Substitutions in a minibinder against the bacterial acetyltransferase Pat

Target, acetyltransferase Pat (possibly a single domain of it): MLAARIEMMQQMPIFGAIGAEAIEFLLAPAPLVTVRGGDFFFREGDPAASMFVLETGHVTVSKSWQGHELLLRRFAPGDCFGEMALLDLFPRSASVRADEDCDAIELTPENLYRLFERDAEQFALIQMNIGREMSRRLRATDELLFRARMGETLEAPQRIARAS

Starting minibinder: MDKKEIFQIITALLTQIFISAFESGFSEEEIKELAKRIVEEIKGVDNEEALRRIVFVARQFKNEKIREFVEEILREYL

Structure prediction before any mutation:
């Protein structure tokens, strides 16, 4: 059961090439975080303390604008979120809500510090994996922005036609 | 300075270094070598010295986010 969970985690981008012993060490003090569908992992403005790696379920990332909730992204098992806690120490920039019952691994600065003390190489590899994922997301966000601009141009004429 | 606070800064800076390396088009092998170099710099030293050494590595990158973060670290913590 623990061995199968560790193998599954090694398939996640954040834990790629990370040794089973290091993953086991990270999991030892960390209970599985469970959030019911409809509830929030955290809300925009909350103090940022940790990041999460989604094991089961799906989540929606949103941001408030003038009383409206803007959907930014959705995440699936194997994706990480809340990673800005590790990058800039600012409050949560967006809300993350469970679309259904979710289980996630919580990576706190304290857990990562324990790993750093025990195995600095494995710690550095996790940081590299996080960097790779964030770079991938930045590129994906640029593409999404391009599509949104194309969609906004096309939607204006279509909206007028539909209203008739 | 609090051990936890320094470590959070170390973690944030390392992640920014790796993001910048991937954004700059470094190969997986080059970034693995960067990771090995960083481990060699921080192995066996306390957190404050590790931060200083990581800041030195970070200064090799021409990236505005890294530059701004490094300036804040130097002003407030070193």
């Amino acid at each position: 059961m623990l061995a199968a969970r560790i193998e599954m985690m090694q398939q996640m981008p954040i834990f790629g090439a990370i040794g089973a012993e290091a993953i086991e060490f990270l999991l030892a003090p960390a209970p599985l975080v469970t959030v019911r569908g409809g509830d929030f992992f955290f809300r925009e403005g909350d103090p940022a303390a940790s990041m999460f790696v989604l094991e089961t379920g799906h989540v929606t990332v949103s941001k408030s604008w003038q009383g409206h909730e803007l959907l930014l992204r959705r995440f699936a098992p194997g994706d990480c979120f809340g990673e800005m806690a590790l990058l800039d120490l600012f409050p949560r920039s967006a809300s993350v809500r469970a679309d259904e019952d979710c289980d996630a691994i919580e990576l706190t600065p304290e857990n990562l510090y324990r790993l750093f003390e025990r195995d600095a190489e494995q710690f550095a590899l996790i940081q590299m994996n996080i960097g790779r994922e964030m770079s991938r997301r930045l590129r994906a966000t640029d593409e999404l922005l391009f599509r949104a601009r194309m969609g906004e141009t096309l939607e204006a004429p279509q909206r007028i036609a539909r209203a008739s | 300075m609090d051990k936890k606070e320094i470590f959070q800064i170390i973690t944030a800076l390392l992640t920014q270094i790796f993001i910048s390396a991937f954004e700059s088009g470094f190969s997986e092998e080059e970034i693995k070598e960067l990771a090995k170099r960083i481990v060699e710099e921080i192995k066996g030293v306390d957190n404050e010295e590790a931060l200083r050494r990581i800041v030195f590595v970070a200064r090799q990158f021409k990236n505005e986010k890294i530059r701004e973060f490094v300036e804040e670290i130097l002003r407030e913590y070193l």

The site on Pat is mostly helical. It includes Leu86 and Leu87, a stretch from Pro109 to Phe123 rich in nonpolar and aromatic side chains, and a helical face running through Gln127, Met128, Gly131 and Ser135. The binder lays its first helix across this surface, with its second helix alongside. Below, residues numbered up to 78 belong to the binder, and all higher numbers to the target.

All structures and outcomes here are model predictions, so experiments could show different effects on binding. Each trial starts from, and is compared with, the best design so far, called the parent sequence.

Trial 1. F22M/E23K alters neighbors on the first helix: Phe22 rests against the target's Met128, Gly131 and Arg132, and Glu23 hydrogen-bonds to Ser135. The variant underperforms by a wide margin in silico, and no reliable binding arrangement emerges. Losing the flat ring may matter, as may placing a positive charge near the target's Arg132 and Arg139, but the two cannot be separated.

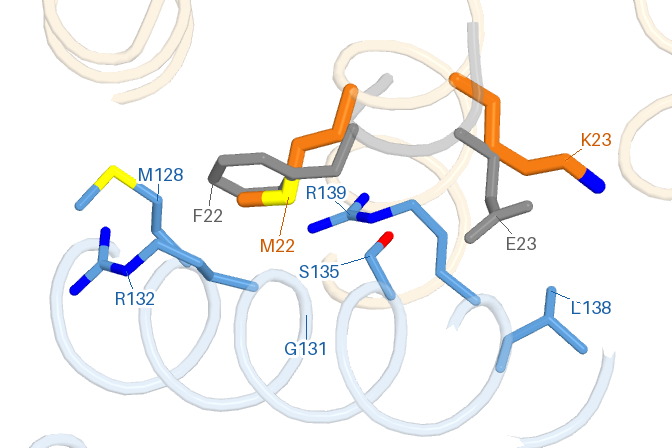
F22M/E23K near the target's Met128, Gly131, Arg132 and Ser135, with old side chains in gray, new ones in orange and target residues in blue. These views use one predicted model apiece and draw its polar contacts as dashes; only those that persist from model to model count as bonds in the text.

Trial 2. F18R replaces a first-helix ring that lies on the target's Gln127 and Met128. In silico it underperforms severely, and the model cannot place the binder with confidence. Arginine probably fits poorly because it brings a charge, costly to remove from water, onto an uncharged patch.

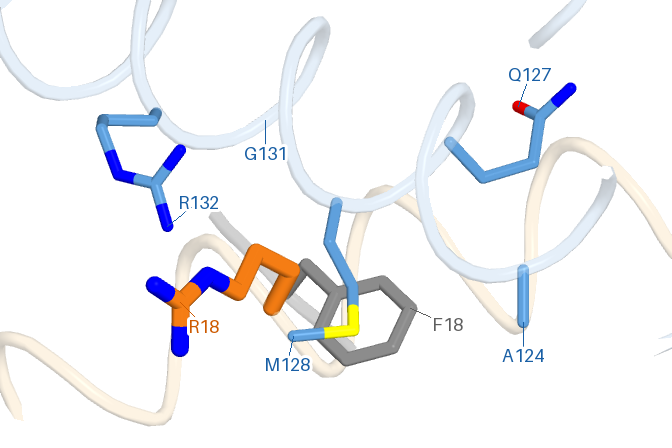
F18R with the target's Ala124, Gln127, Met128, Gly131 and Arg132.

Trial 3. Q16E changes a first-helix glutamine that only grazes the target's Leu87. It underperforms the parent sequence in silico. Glu16 grazes the same residue, so the contacts offer no explanation, though a charge beside leucine may be unfavorable.

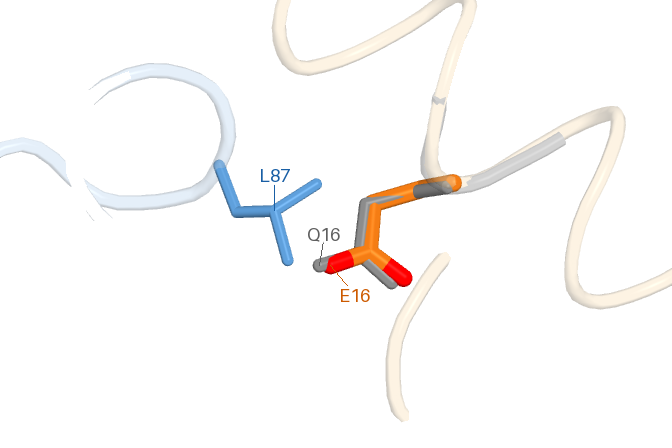
Q16E beside the target's Leu87.

Trial 4. L14I/E23Q changes Leu14, which sits against the target's Phe123, and Glu23, the partner of Ser135. The pair outperforms the parent sequence in silico and is carried forward. Ile14 now leans on Gln127, while Gln23 keeps the Ser135 hydrogen bond and also bonds to that residue's backbone. An amide can both donate and accept hydrogen bonds, which may help, although either substitution could account for the gain.

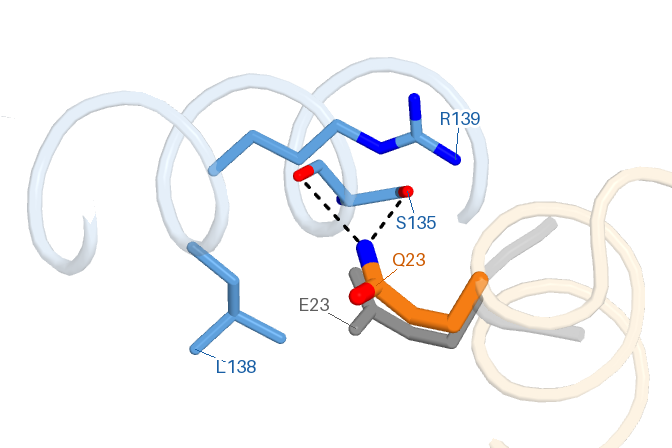
E23Q with the target's Ser135, Leu138 and Arg139.

Trial 5. K43R concerns a lysine in the loop after the second helix, with no lasting target contact. The variant is level with the parent sequence in silico and is not kept. Arg43 merely brushes the target's Ala120 and Glu121, apparently too lightly to matter.

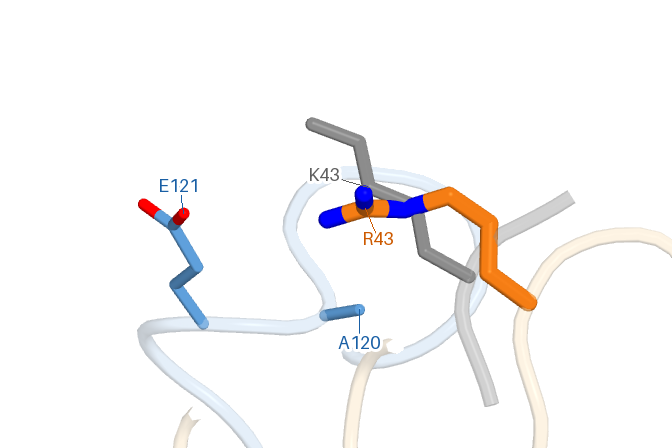
K43R near the target's Ala120 and Glu121.

Trial 6. T11A/F22I/Q60S spans the first and third helices. Thr11 now lies against the target's Phe123, Phe22 covers Met128, Gly131, Arg132 and Ser135 with a backbone hydrogen bond to Arg139, and Gln60 has no stable partner. The combination underperforms heavily in silico. Ala11 still meets Phe123 and Ser60 stays clear, but Ile22 retains only Arg132 and Ser135. The lost ring is the likeliest cause, since glycine leaves a flat patch of helix that an aromatic face can cover.

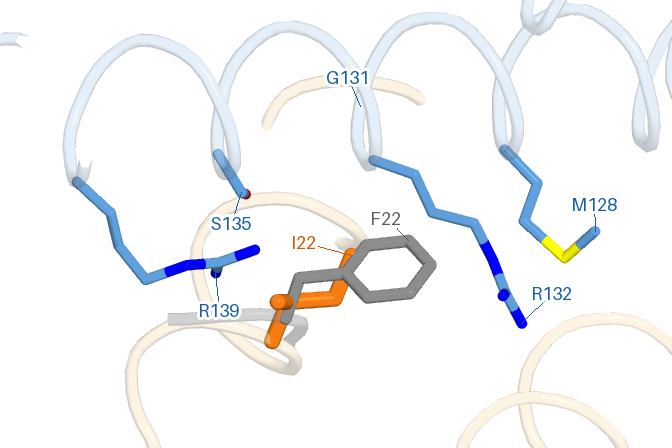
F22I with the target's Met128, Gly131, Arg132, Ser135 and Arg139.

Trial 7. F7Q/K65R replaces Phe7, nestled among the target's Leu112, Tyr113, Phe116 and Phe123, and Lys65, a fourth-helix residue off the interface. In silico the result is about even, and the parent sequence stays. Gln7 keeps only Tyr113, and Arg65 finds no partner. The binder shifts, gaining contacts at Tyr113, Pro109 and Leu89 while losing some at Gln127, Met128 and Met134, a trade that may balance out.

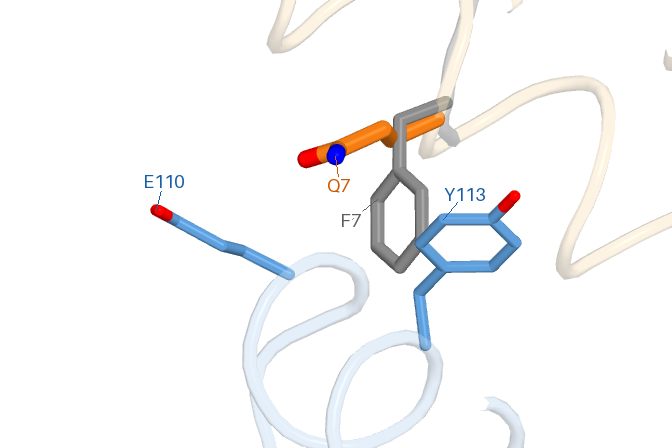
F7Q near the target's Glu110 and Tyr113, with the old binder overlaid on the new pose.

Trial 8. A12S/I19E changes two first-helix residues that touch the target's Leu87, with Ile19 also reaching Gly131 and Met134. The variant roughly matches the parent sequence in silico and is set aside. Ser12 adds a hydrogen bond to the Leu87 backbone, Glu19 lies along Gly131, Met134 and Ser135, and Gln23 picks up Leu138. Glutamate's methylene groups may replace some of isoleucine's packing, or Ser12 may offset a loss.

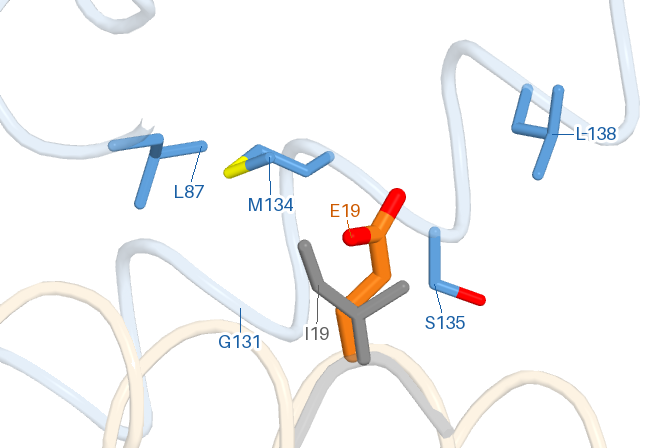
I19E with the target's Leu87, Gly131, Met134, Ser135 and Leu138.

Trial 9. I19G removes the side chain that spans the target's Leu87, Gly131 and Met134. This design underperforms in silico. Gly19 makes no lasting contact, and the binder moves, gaining contacts around Tyr113 but losing those of Ile14 with Gln127, Phe18 with Met128, and Gln23 with the Ser135 backbone. A side chain here probably helps seat the helix, which glycine may also destabilize.

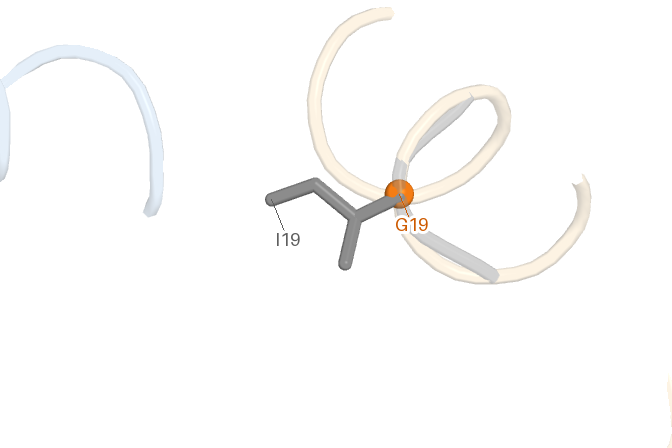
I19G, with the old binder overlaid on the new pose and no target residue near enough to draw.

Trial 10. F7R again replaces the ring among the target's Leu112, Tyr113, Phe116 and Phe123. Little changes in silico, so Phe7 is retained. Arg7 stays on Tyr113 and forms salt bridges with Glu110 and Glu117, though it approaches the like-charged Arg114, and Ile10 also meets Tyr113. These interactions plausibly make up for the lost aromatic packing.

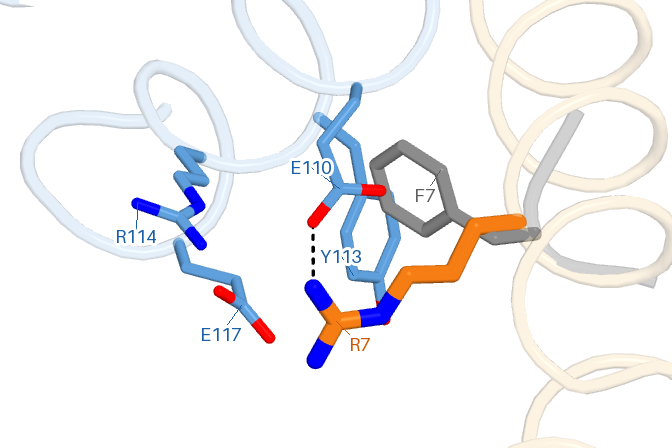
F7R with the target's Glu110, Tyr113, Arg114 and Glu117, the old binder overlaid on the new pose.

Trial 11. F18I/V39P changes Phe18, on the target's Gln127 and Met128, and second-helix Val39, on Ala120. The pair underperforms the parent sequence in silico. Ile18 trades Met128 for Phe123 and Ala124, Pro39 meets Phe116, and the second helix gains contacts with Met128 and Leu125. The smaller side chain at 18 may be responsible, or the proline, which lacks the backbone NH that helices rely on.

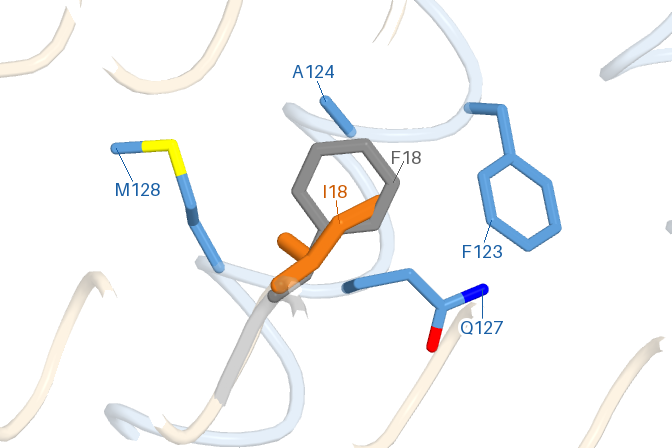
F18I with the target's Phe123, Ala124, Gln127 and Met128, the old binder overlaid on the new pose.

Trial 12. I19G/I42R removes Ile19 from the target's Leu87, Gly131 and Met134, and replaces second-helix Ile42, which rests on Phe116. In silico the variant underperforms drastically. Gly19 again has no partner, Arg42 hydrogen-bonds to Tyr113 instead of covering Phe116, and the binder shifts with losses like those in trial 9. The drop exceeds that of I19G alone, suggesting that position 42 is better left nonpolar.

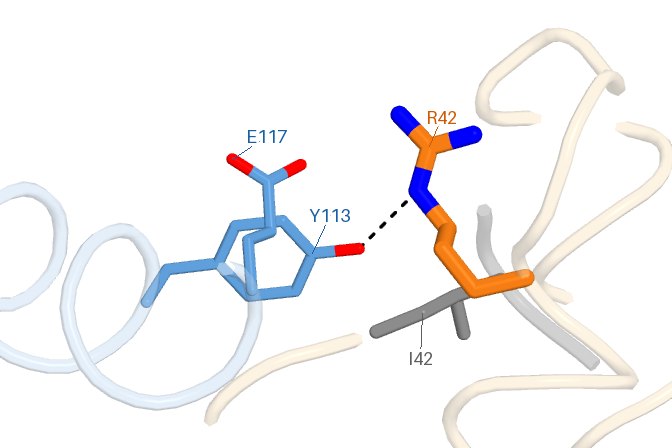
I42R near the target's Tyr113 and Glu117, with the old binder overlaid on the new pose.

Trial 13. F7W/I14G/F22I alters Phe7 in the target's aromatic cluster, Ile14 on Gln127, and Phe22 over Gly131 and its neighbors. The trio underperforms sharply in silico. Trp7 misses Leu112, Gly14 scarcely reaches Gln127, Ile22 holds only Gly131 and Arg132, and Gln23 lets go of Ser135. Packing thins along the whole helix, so no single substitution can be blamed.

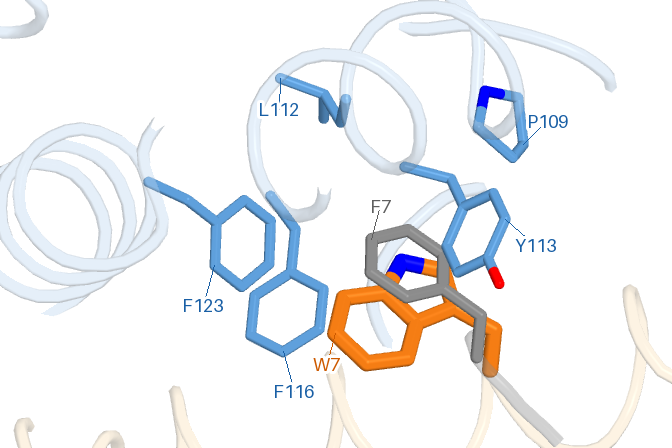
F7W among the target's Pro109, Leu112, Tyr113, Phe116 and Phe123.

Trial 14. T11A trims the threonine lying against the target's Phe123. It outperforms the parent sequence in silico and takes its place. Ala11 keeps that contact and adds a backbone hydrogen bond to Gln127. Alanine favors helices, and its small size may allow a closer approach. This suggests that trial 6 suffered from its other substitutions.

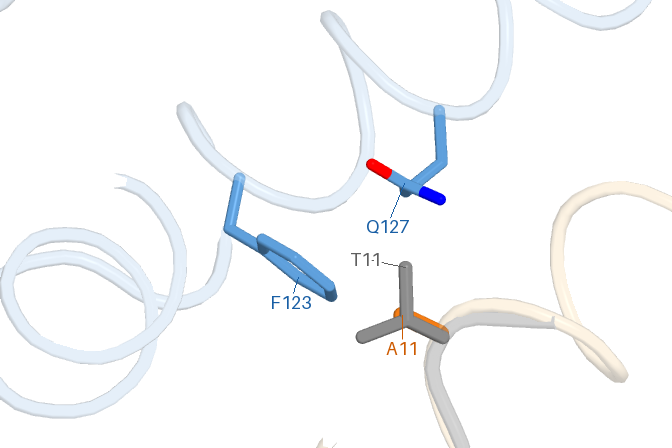
T11A with the target's Phe123 and Gln127.

Trial 15. A12G/I14K changes Ala12, on the target's Leu87, and Ile14, on Gln127. The variant underperforms greatly in silico. Gly12 only skims Leu86 and Leu87, and although Lys14 hydrogen-bonds to Gln127, Phe22, Val39 and Ile42 each lose some packing. A more flexible helix, a partly buried charge or both could be the cause.

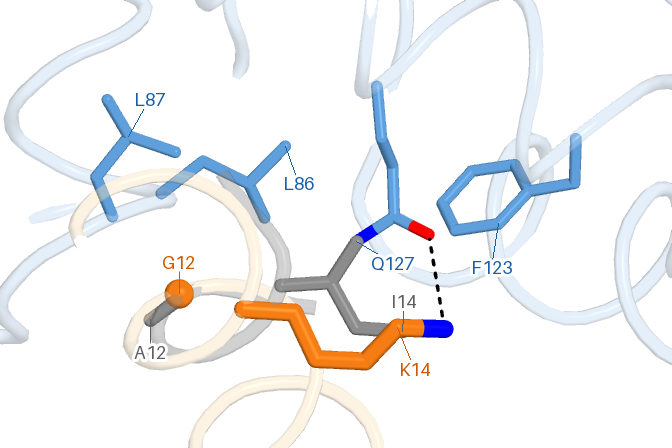
I14K and A12G with the target's Leu86, Leu87, Phe123 and Gln127.

Trial 16. K4M/T15V/K43R replaces Lys4, salt-bridged to the target's Glu110; Thr15, which touches Leu87 and Ile130 and hydrogen-bonds to Gln127; and the unpartnered Lys43. Together they outperform the parent sequence in silico and are carried forward. Met4 lies across Pro109, Glu110 and Tyr113, Val15 fits against Leu87, Gln127 and Ile130, and Arg43 forms a salt bridge with Glu121. Nonpolar packing may be worth more here than the polar bonds surrendered, but the credit is shared: K43R alone made little difference in an earlier parent sequence.

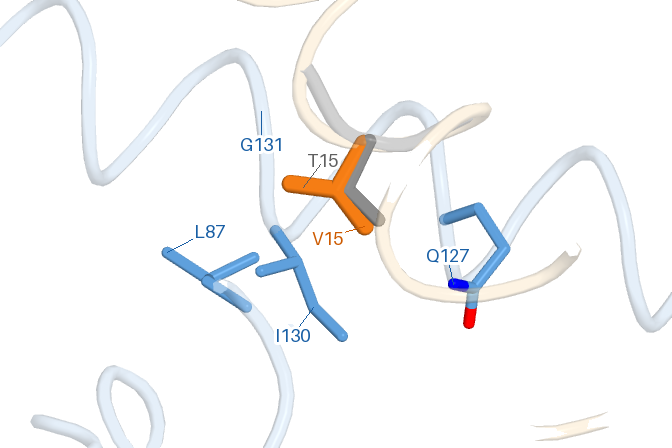
T15V with the target's Leu87, Gln127, Ile130 and Gly131.

Trial 17. F7W/N47E changes Phe7, among the target's Leu112, Tyr113, Phe116 and Phe123, and third-helix Asn47, which hydrogen-bonds to Tyr113. In silico the pair underperforms by a large margin and is dropped. Trp7 again misses Leu112, and Glu47 has no stable partner. Tryptophan may be too bulky, but it is never tested alone, and the lost hydrogen bond could also matter.

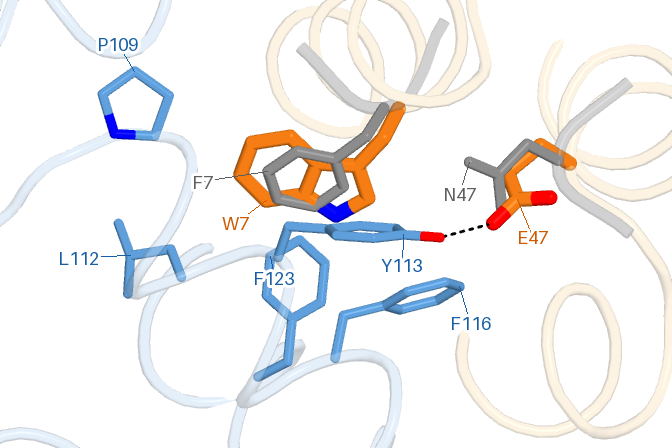
F7W/N47E, with the target's Pro109, Leu112, Tyr113, Phe116 and Phe123 drawn.

The best design overall comes from trial 16 and carries K4M/T11A/L14I/T15V/E23Q/K43R. It far outperforms the starting minibinder in silico, and its interface is predicted with confidence.

Final sequence: MDKMEIFQIIAALIVQIFISAFQSGFSEEEIKELAKRIVEEIRGVDNEEALRRIVFVARQFKNEKIREFVEEILREYL

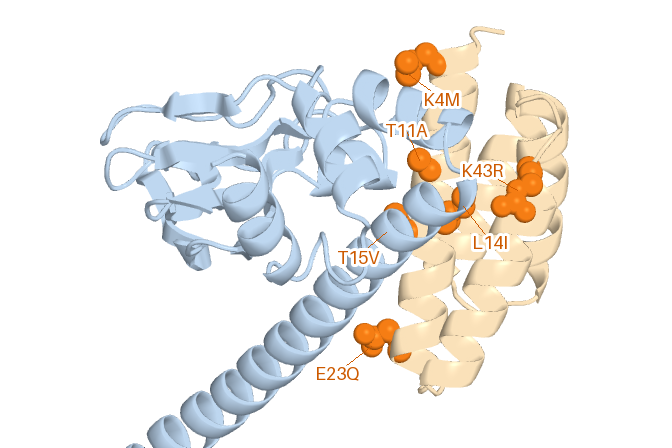
The final complex, with the target in pale blue, the binder in pale orange and side chains that differ from the start as orange spheres.

Against Pat, the predictions favor a largely nonpolar face on the binder's first helix. They favor phenylalanines at 18 and 22, over the target's Gln127, Met128 and Gly131, a small alanine at 11, and aliphatic side chains at 14 and 15 around Gln127. Position 19 needs a side chain that reaches Gly131 and Met134, though it need not be nonpolar. Position 7 accepts phenylalanine, glutamine or arginine, each with different contacts. Met4 and Ile42 add nonpolar packing at Tyr113 and Phe116, while the preferred design places polar groups at the edges: Gln23 at Ser135, Arg43 at Glu121 and Asn47 at Tyr113.

The predictions argue against arginine at 18, glutamate at 16 and glycine at 19. On weaker evidence from combined substitutions, they also disfavor losing the ring at 22, glycine at 12 or 14, a positive charge at 14, 23 or 42, proline at 39, tryptophan at 7 and glutamate at 47.